# Substitutions in a nanobody designed against a bacterial aldehyde-activating protein

Target, a bacterial aldehyde-activating protein: MIEAVCDCGAVRLEIETAPTEINDCQCTWCQRLGALWSYFQKDQVKIISTLGATETYLRGPKRIEFHRCRTCGLTSHWLPSDASLTRMGVNTRLMPREVRARASVFQGM

Starting nanobody (numbered sequentially, not by an antibody scheme): QVQLQESGGGLVQAGGSLRLSCATSTHTLRSLPFAWFRQAPGKEREFVAVLVLAGVYNDYANSVKNRFTISRDNAKNTVYLQMNSLKPEDTAVYYCAAAKDAEEFEDPSTYSNWGQGTQVTVSS

Predicted complex (target, then binder):
């Protein structure tokens, strides 16, 4: 089990398995953000936060919800707005350095 | 500059299936967003399907949802559109497109590279 935690601790993700690949996404927004993405099935990730702990930024004609901690501002994950879609992204910047170091990094979009 | 070439179009009866292929010049399909668009005579080019976020996120126009599937084969540097349960309304020239940035993926103006198109004709 791997954790991704924001700076203030209000948003915590528990992930069943360590990521093996990390997307250093090359799009303009992700480059400004500095996020490093790994992708999981939703049922592999437990989101532990109080109601209202995050706010969202909508992308992909408002069908991709990027969550950031309302208190400390760190972007932790994205979810599709369509609940029937099963994949999500986790910002591995919020994981321990040694976890990221074991994964291969690719530059995608 | 990524080059794109569509194939696999043709004439098919309603209810039938076709698979379109988009051969790409890139060896890293996950480095770019890819989409399919289509254009019927006298109409504007309309969004069909997209593959973004290194291929993790795919999405579809409502008119083709659950009938069409976008996919890729990284070894062949090819993007596919599997079209099932075809209807006469699906008759169009189908275009493969690639973008330099993943912003408004339903807007054709966000795509910088286009194939020449392949005709799909669905007879009743």
């Amino acid at each position: 089990m791997i954790e991704a935690v924001c700076d203030c601790g209000a948003v915590r993700l528990e992930i069943e398995t360590a990521p093996t690949e990390i997307n250093d996404c090359q799009c303009t927004w992700c480059q400004r953000l500095g996020a490093l993405w790994s992708y999981f099935q939703k049922d592999q990730v437990k989101i532990i936060s109080t109601l209202g702990a995050t706010e969202t930024y909508l992308r992909g004609p408002k069908r991709i919800e990027f969550h950031r901690c309302r208190t400390c501002g760190l972007t932790s994950h994205w979810l599709p707005s369509d609940a029937s879609l099963t994949r999500m992204g986790v910002n591995t910047r919020l994981m321990p350095r040694e976890v990221r170091a074991r994964a291969s990094v690719f530059q995608g979009m | 500059q990524v080059q794109l070439q569509e194939s696999g179009g043709g004439l098919v009866q309603a209810g039938g299936s076709l698979r379109l292929s988009c051969a790409t010049s890139t060896h890293t399909l996950r480095s770019l967003p890819f989409a399919w668009f289509r254009q019927a005579p006298g109409k504007e080019r309309e969004f069909v399907a997209v593959l973004v976020l290194a291929g993790v996120y795919n999405d579809y126009a409502n008119s083709v949802k659950n009938r069409f599937t976008i996919s890729r084969d990284n070894a062949k540097n090819t993007v596919y559109l599997q079209m099932n349960s075809l209807k006469p309304e699906d008759t169009a020239v189908y275009y493969c497109a690639a973008a330099k940035d993943a912003e408004e993926f339903e807007d054709p103006s966000t795509y910088s590279n286009w194939g020449q198109g392949t005709q799909v004709t669905v007879s009743s």

All structures and binding effects described here were predicted by computation, and none was measured.

## 1. L53F

Leu53, in the nanobody's CDR2, was replaced by phenylalanine. The leucine rested against target Trp78 and shared a backbone hydrogen bond with target Met109. Predicted binding was essentially unchanged, and the starting nanobody remained the parent sequence. Phe53 kept these contacts and also reached target Tyr39 and Ile64. This hydrophobic patch apparently had room for a ring, although the added contact brought no clear benefit.

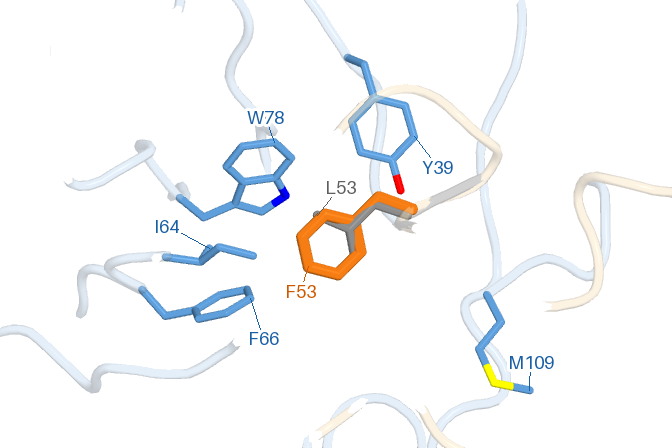
L53F with target Tyr39, Ile64, Phe66, Trp78 and Met109, showing the old side chain in gray, the new one in orange and target residues in blue. Dashes in these pictures mark polar contacts in a single prediction; the text follows the consensus of the predictions, so the two can differ.

## 2. R30V

Valine replaced CDR1 Arg30, which formed a salt bridge with target Glu21, lay against target Phe106 and hydrogen-bonded through its backbone to target Met109. The design was predicted to bind far worse and was discarded. It could not be placed reliably on the target. A short, branched, neutral side chain presumably could neither pair with the glutamate nor stretch along the aromatic ring.

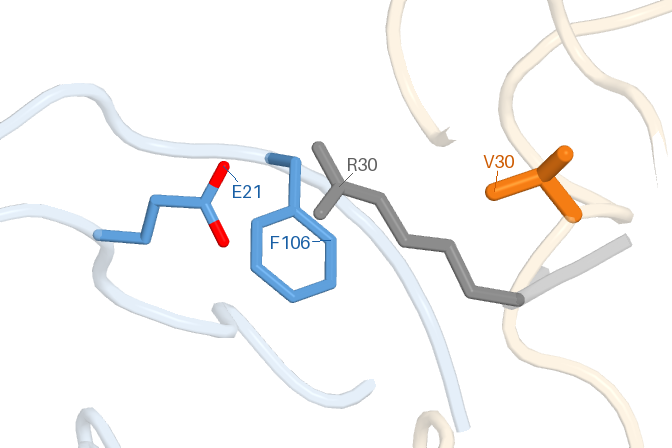
R30V beside target Glu21 and Phe106.

## 3. A54F and F105Y

This design combined A54F in CDR2 with F105Y in CDR3. Ala54 touched target Phe106 and bonded to the backbone of target Met109, while Phe105 covered the target loop residues Gly60, Pro61 and Arg63. The predicted effect was strongly negative, and neither substitution was kept. No dependable complex emerged. Crowding at position 54 was a plausible cause, but its effect could not be separated from that of the new hydroxyl at 105.

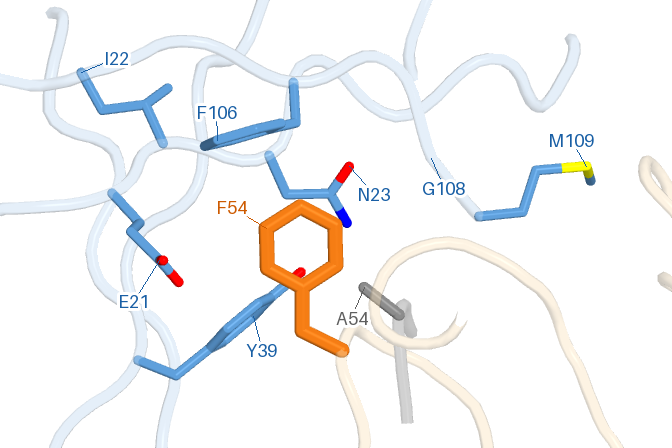
A54F among target Glu21, Asn23, Tyr39, Phe106 and Met109.

## 4. P33L

Pro33 of CDR1, which sat against the target's C-terminal Met109, became leucine. Predicted binding was reduced, so proline stayed. Although larger, Leu33 only grazed that methionine. The compact proline ring may have fitted it better, or helped hold the end of CDR1 in a suitable shape.

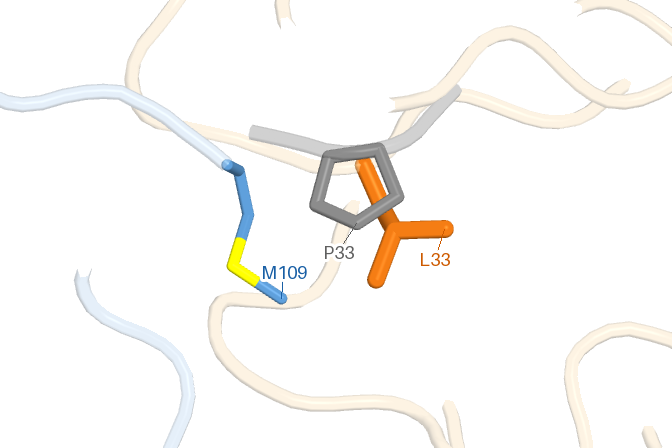
P33L next to target Met109.

## 5. D101Y

Tyrosine was introduced at CDR3 Asp101, which contacted target Cys27 and hydrogen-bonded to both the backbone and side chain of target Thr28. The substitution was predicted to be very harmful and was dropped. The binding geometry became uncertain. A small carboxylate is well suited to accepting hydrogen bonds from a backbone amide and a neighbouring hydroxyl, and a bulky phenol probably could not reproduce that arrangement at this helical threonine.

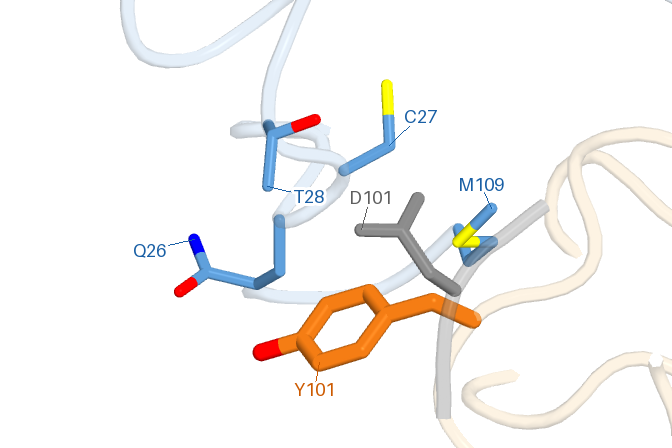
D101Y with target Gln26, Cys27, Thr28 and Met109.

## 6. R30M and F105I

R30M in CDR1 was paired with F105I in CDR3. Arg30 engaged target Glu21, Phe106 and Met109, and Phe105 lay over target Gly60, Pro61 and Arg63. Predicted binding was greatly reduced, and the parent sequence stood. The model gave no trustworthy placement. Methionine lacked the charge for a salt bridge and isoleucine the flat face of a ring, so either or both could have been responsible.

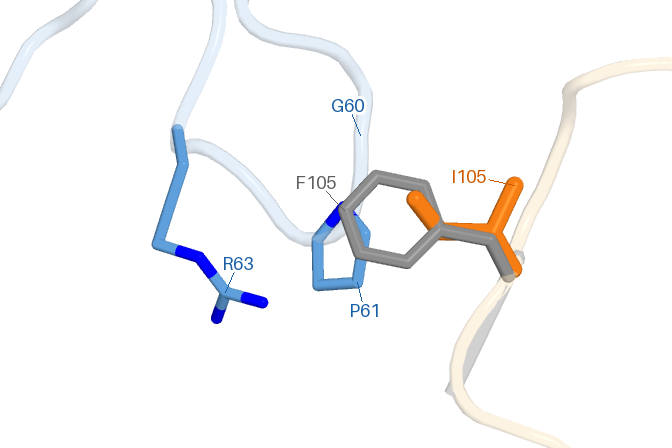
F105I, overlaid on the parent's pose, with target Gly60, Pro61 and Arg63.

## 7. V56S and Y57G

Adjacent CDR2 residues were changed together, Val56 to serine and Tyr57 to glycine. The valine nestled among target Tyr39, Trp78 and Arg87, and the tyrosine leaned on target Ile64. This design was predicted to bind much worse and was set aside. Its contacts could not be assigned with confidence. Both substitutions removed nonpolar surface facing the target's strands, a likely cause, though their separate shares were unknown.

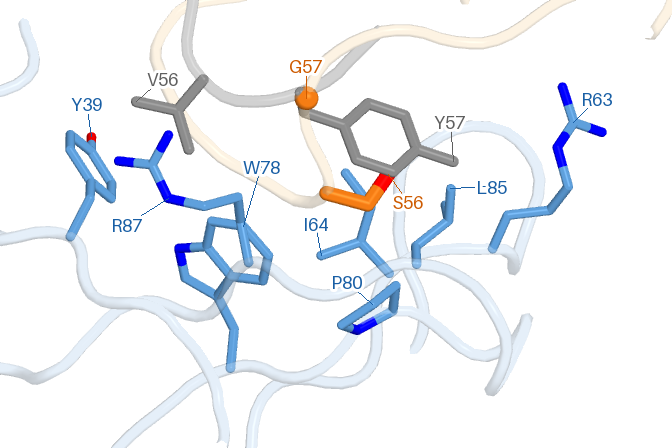
V56S and Y57G, overlaid on the parent's pose, with target Tyr39, Arg63, Ile64, Trp78 and Arg87.

## 8. S31W

Tryptophan replaced CDR1 Ser31, which only brushed target Gln107, Gly108 and Met109. The predicted effect was negative, and serine was retained. Trp31 reached target Glu21 and Asn23 and made a backbone hydrogen bond to target Met109, while nanobody Arg30 lost its own. Elsewhere, nanobody Leu53 and Tyr57 gained contact with target Ile64 and Arg63, respectively, and Phe105 left target Gly60. Accommodating the large indole seemingly shifted the interface at a net cost.

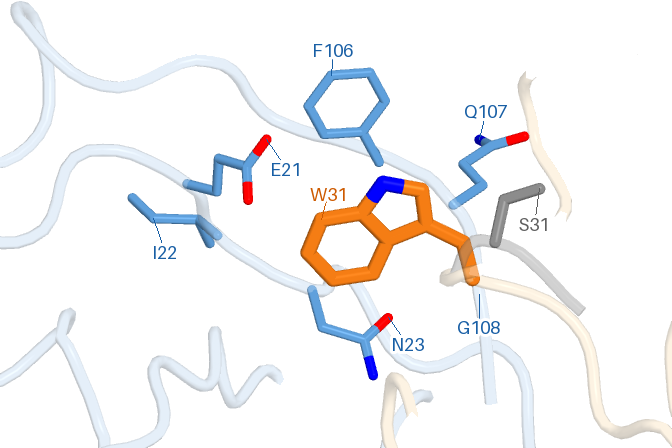
S31W, with the parent nanobody overlaid on the new pose, near target Glu21, Asn23, Phe106, Gln107 and Gly108.

## 9. R30K

Lysine was substituted for CDR1 Arg30, the partner of target Glu21, Phe106 and Met109. Predicted binding was sharply reduced, and arginine was kept. Lys30 preserved the salt bridge and the contact with target Phe106, but the backbone hydrogen bond to Met109 disappeared. Positive charge alone thus appeared insufficient. The shape of arginine may have mattered for positioning the loop, although the contacts only partly explained so large a loss.

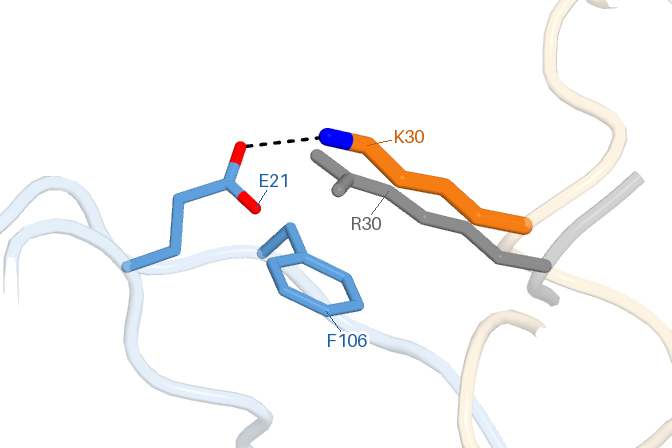
R30K beside target Glu21 and Phe106.

## 10. R30M and A102V

Here R30M in CDR1 accompanied A102V in CDR3. Arg30 bridged to target Glu21 and touched target Phe106 and Met109, whereas Ala102 made only marginal contact with that methionine. The pair was predicted to be highly harmful and was not carried forward. No reliable binding mode was found. Loss of the arginine fitted the earlier results at position 30, but a contribution from the larger Val102 could not be excluded.

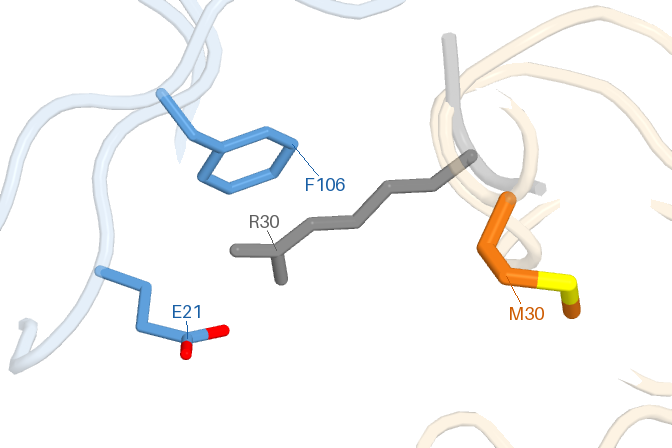
R30M beside target Glu21 and Phe106.

## 11. E106A

Glu106 of CDR3, which rested on target Pro61 and formed a salt bridge with target Arg63, was shortened to alanine. The substitution was predicted to be harmless but offered no advantage, and the parent sequence stayed. Ala106 scarcely reached the proline. Nanobody Glu103 gained a backbone hydrogen bond with target Gly60, and nanobody Lys65 came near the like-charged target Arg63. The salt bridge seemed dispensable, perhaps because nanobody Asp59 also paired with that arginine.

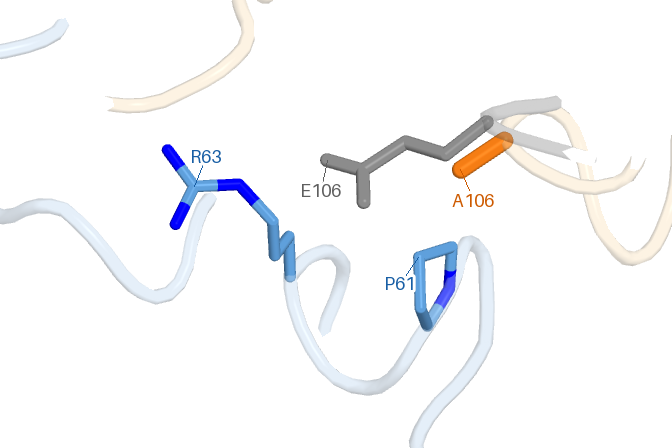
E106A with target Pro61 and Arg63.

## 12. K100N and E106L

CDR3 received both K100N and E106L. Lys100 lay at the fringe of target Met109, and Glu106 contacted target Pro61 and Arg63. The design was predicted to bind better and became the parent sequence.

Asn100 remained peripheral, and Leu106 lay against target Pro61 without the salt bridge. Nanobody Leu53, Tyr57 and Ala102 gained contacts with target Ile64, Arg63 and Met109, respectively, while Phe105 lost target Gly60. Leucine may have suited the nonpolar proline ring, and removing the lysine may have let CDR3 settle differently, but neither substitution was tested alone.

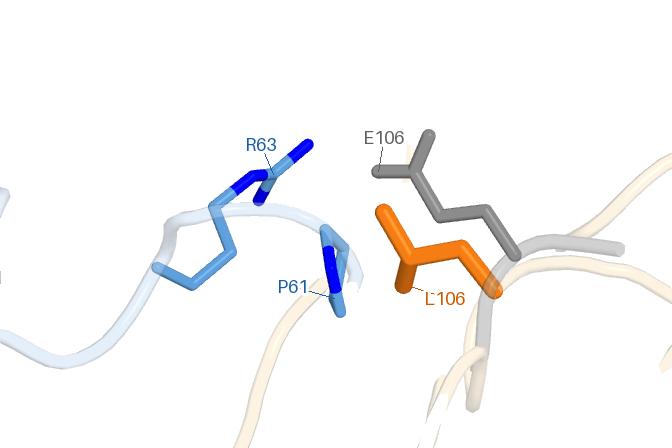
E106L with target Pro61 and Arg63.

## 13. R30G

In the new parent sequence, glycine replaced CDR1 Arg30, removing the side chain that met target Glu21 and Phe106. The resulting nanobody was predicted to bind worse and was not retained. Gly30 kept the backbone hydrogen bond to target Met109, but nanobody Ala54 lost its own, and Leu53 parted from target Ile64. The missing side-chain contacts probably accounted for the decline. It was milder than with valine or lysine, possibly because the backbone bond at position 30 survived, although the parent also differed.

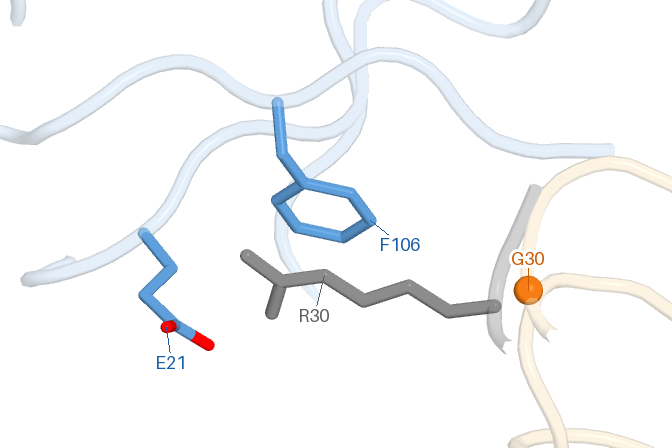
R30G beside target Glu21 and Phe106.

## 14. E104Q

Glu104 of CDR3, which lay against target Gly60, was converted to glutamine. Predicted binding was about the same, and the glutamate stayed. Gln104 made the same contact. Because the two side chains were similar in size and neither formed a salt bridge with the target, charge probably mattered little here.

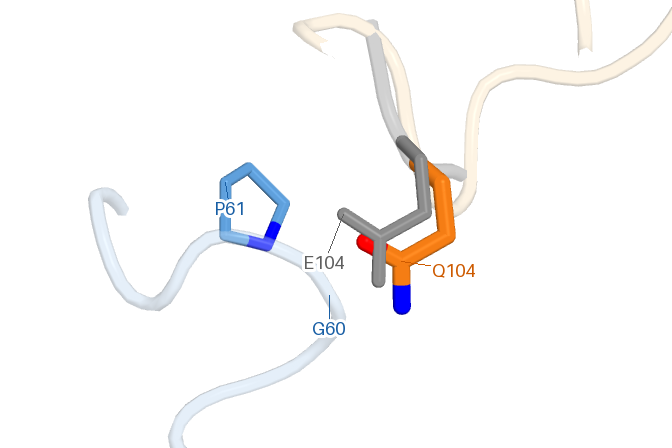
E104Q near target Gly60 and Pro61.

## 15. S31F

Phenylalanine took the place of CDR1 Ser31, which lightly touched target Gln107, Gly108 and Met109. The predicted effect was severely negative, and the design was discarded. The nanobody had no well-defined position on the target. Together with the tryptophan result, this suggested little room for an aromatic ring beside the target's C-terminus. The contacts did not explain why the smaller ring had the larger effect.

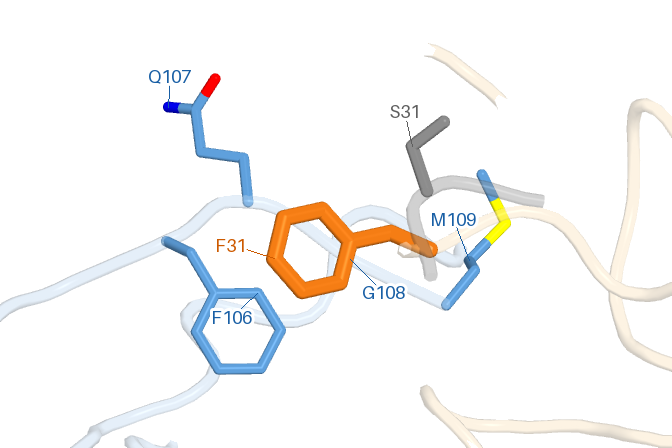
S31F, overlaid on the parent's pose, with target Phe106, Gln107, Gly108 and Met109.

## 16. V56G

Val56 of CDR2, seated among target Tyr39, Trp78 and Arg87, was changed to glycine. This was predicted to be very harmful, and valine was kept. No convincing complex was obtained. Glycine probably left a gap against the aromatic rings and made the loop more flexible. Unlike design 7, this one retained nanobody Tyr57, so the loss could be assigned to position 56.

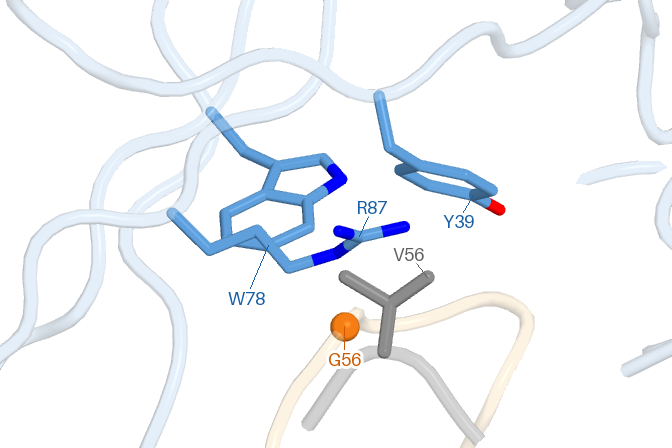
V56G with target Tyr39, Trp78 and Arg87.

## 17. L32Q

Glutamine replaced CDR1 Leu32, which had only glancing contact with target Met109. Predicted binding was improved, and L32Q joined K100N and E106L in the parent sequence. Gln32 was equally marginal to the methionine, so its contacts did not explain the gain. An indirect effect of the polar side chain on CDR1 conformation was one possibility.

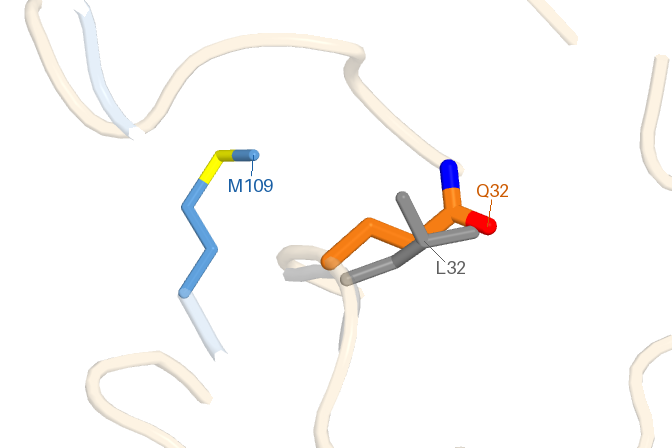
L32Q next to target Met109.

## 18. V56G and F105Y

V56G in CDR2 was combined with F105Y in CDR3. Val56 contacted target Tyr39, Trp78 and Arg87, and Phe105 lay on target Pro61 and Arg63. The design was predicted to bind far worse and was rejected.

Gly56 retained only slight contact with target Arg87, and Tyr105 kept target Pro61 but lost Arg63. Nanobody Leu53 separated from target Ile64 and Trp78, and Pro33 from target Met109, although Ala54 gained contact with that methionine. Given design 16, removal of the valine could have sufficed to loosen the hydrophobic patch, and the effect of F105Y remained unresolved.

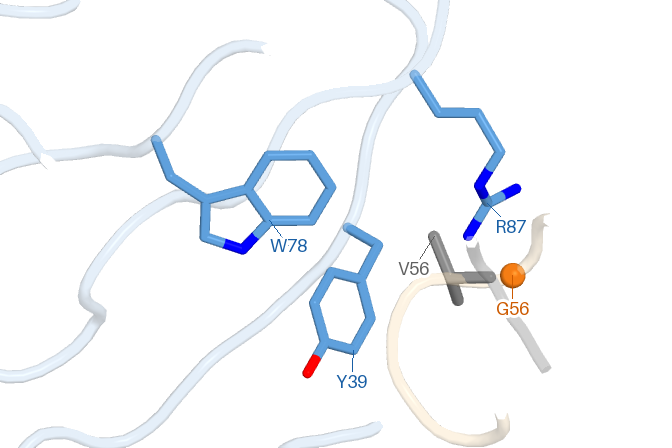
V56G among target Tyr39, Trp78 and Arg87.

## The resulting nanobody and the target's preferences

The best design was design 17, carrying L32Q, K100N and E106L. It was predicted to bind better than the starting nanobody, and its interface was modelled with moderate confidence.

Final sequence: QVQLQESGGGLVQAGGSLRLSCATSTHTLRSQPFAWFRQAPGKEREFVAVLVLAGVYNDYANSVKNRFTISRDNAKNTVYLQMNSLKPEDTAVYYCAAANDAEEFLDPSTYSNWGQGTQVTVSS

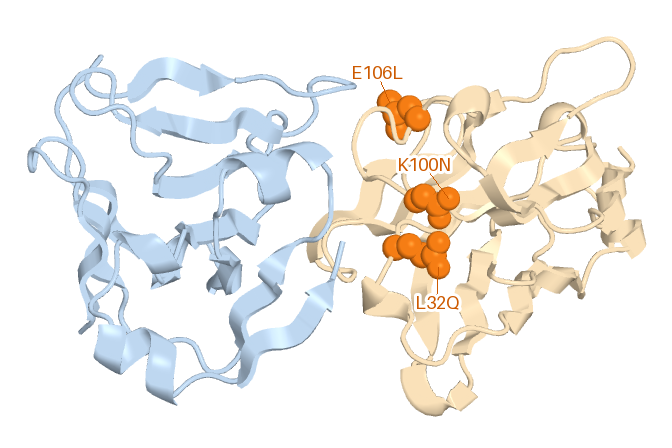
The final complex, with the target in pale blue, the nanobody in pale orange and the side chains changed by L32Q, K100N and E106L as orange spheres.

The predictions favored a binder that held the target's C-terminal Met109 through backbone hydrogen bonds from Arg30, Leu53 and Ala54, with Pro33 alongside. At position 30 they favored arginine, which spanned target Glu21 and Phe106 and could not be replaced even by lysine. The target's hydrophobic patch of Tyr39, Ile64 and Trp78 was best served by Val56, with leucine or phenylalanine at 53 and Tyr57 nearby.

In CDR3, the small, acidic Asp101 was preferred to tyrosine. It hydrogen-bonded to target Thr28 and, in the final model, also paired with target Arg59. Nanobody Phe105 and Asp59 engaged the target loop around Pro61 and Arg63, although the former was never changed alone and the latter never changed at all. Negative charge at nanobody positions 104 and 106 appeared optional.

The models disfavored aromatic bulk at nanobody position 31, leucine at 33 and removal of the side chain at 56, and enlarging Ala54 was suspect but not isolated. Predicted gains came from leaving the central contacts intact and altering their surroundings, with glutamine at 32 and the combination of asparagine at 100 and leucine at 106.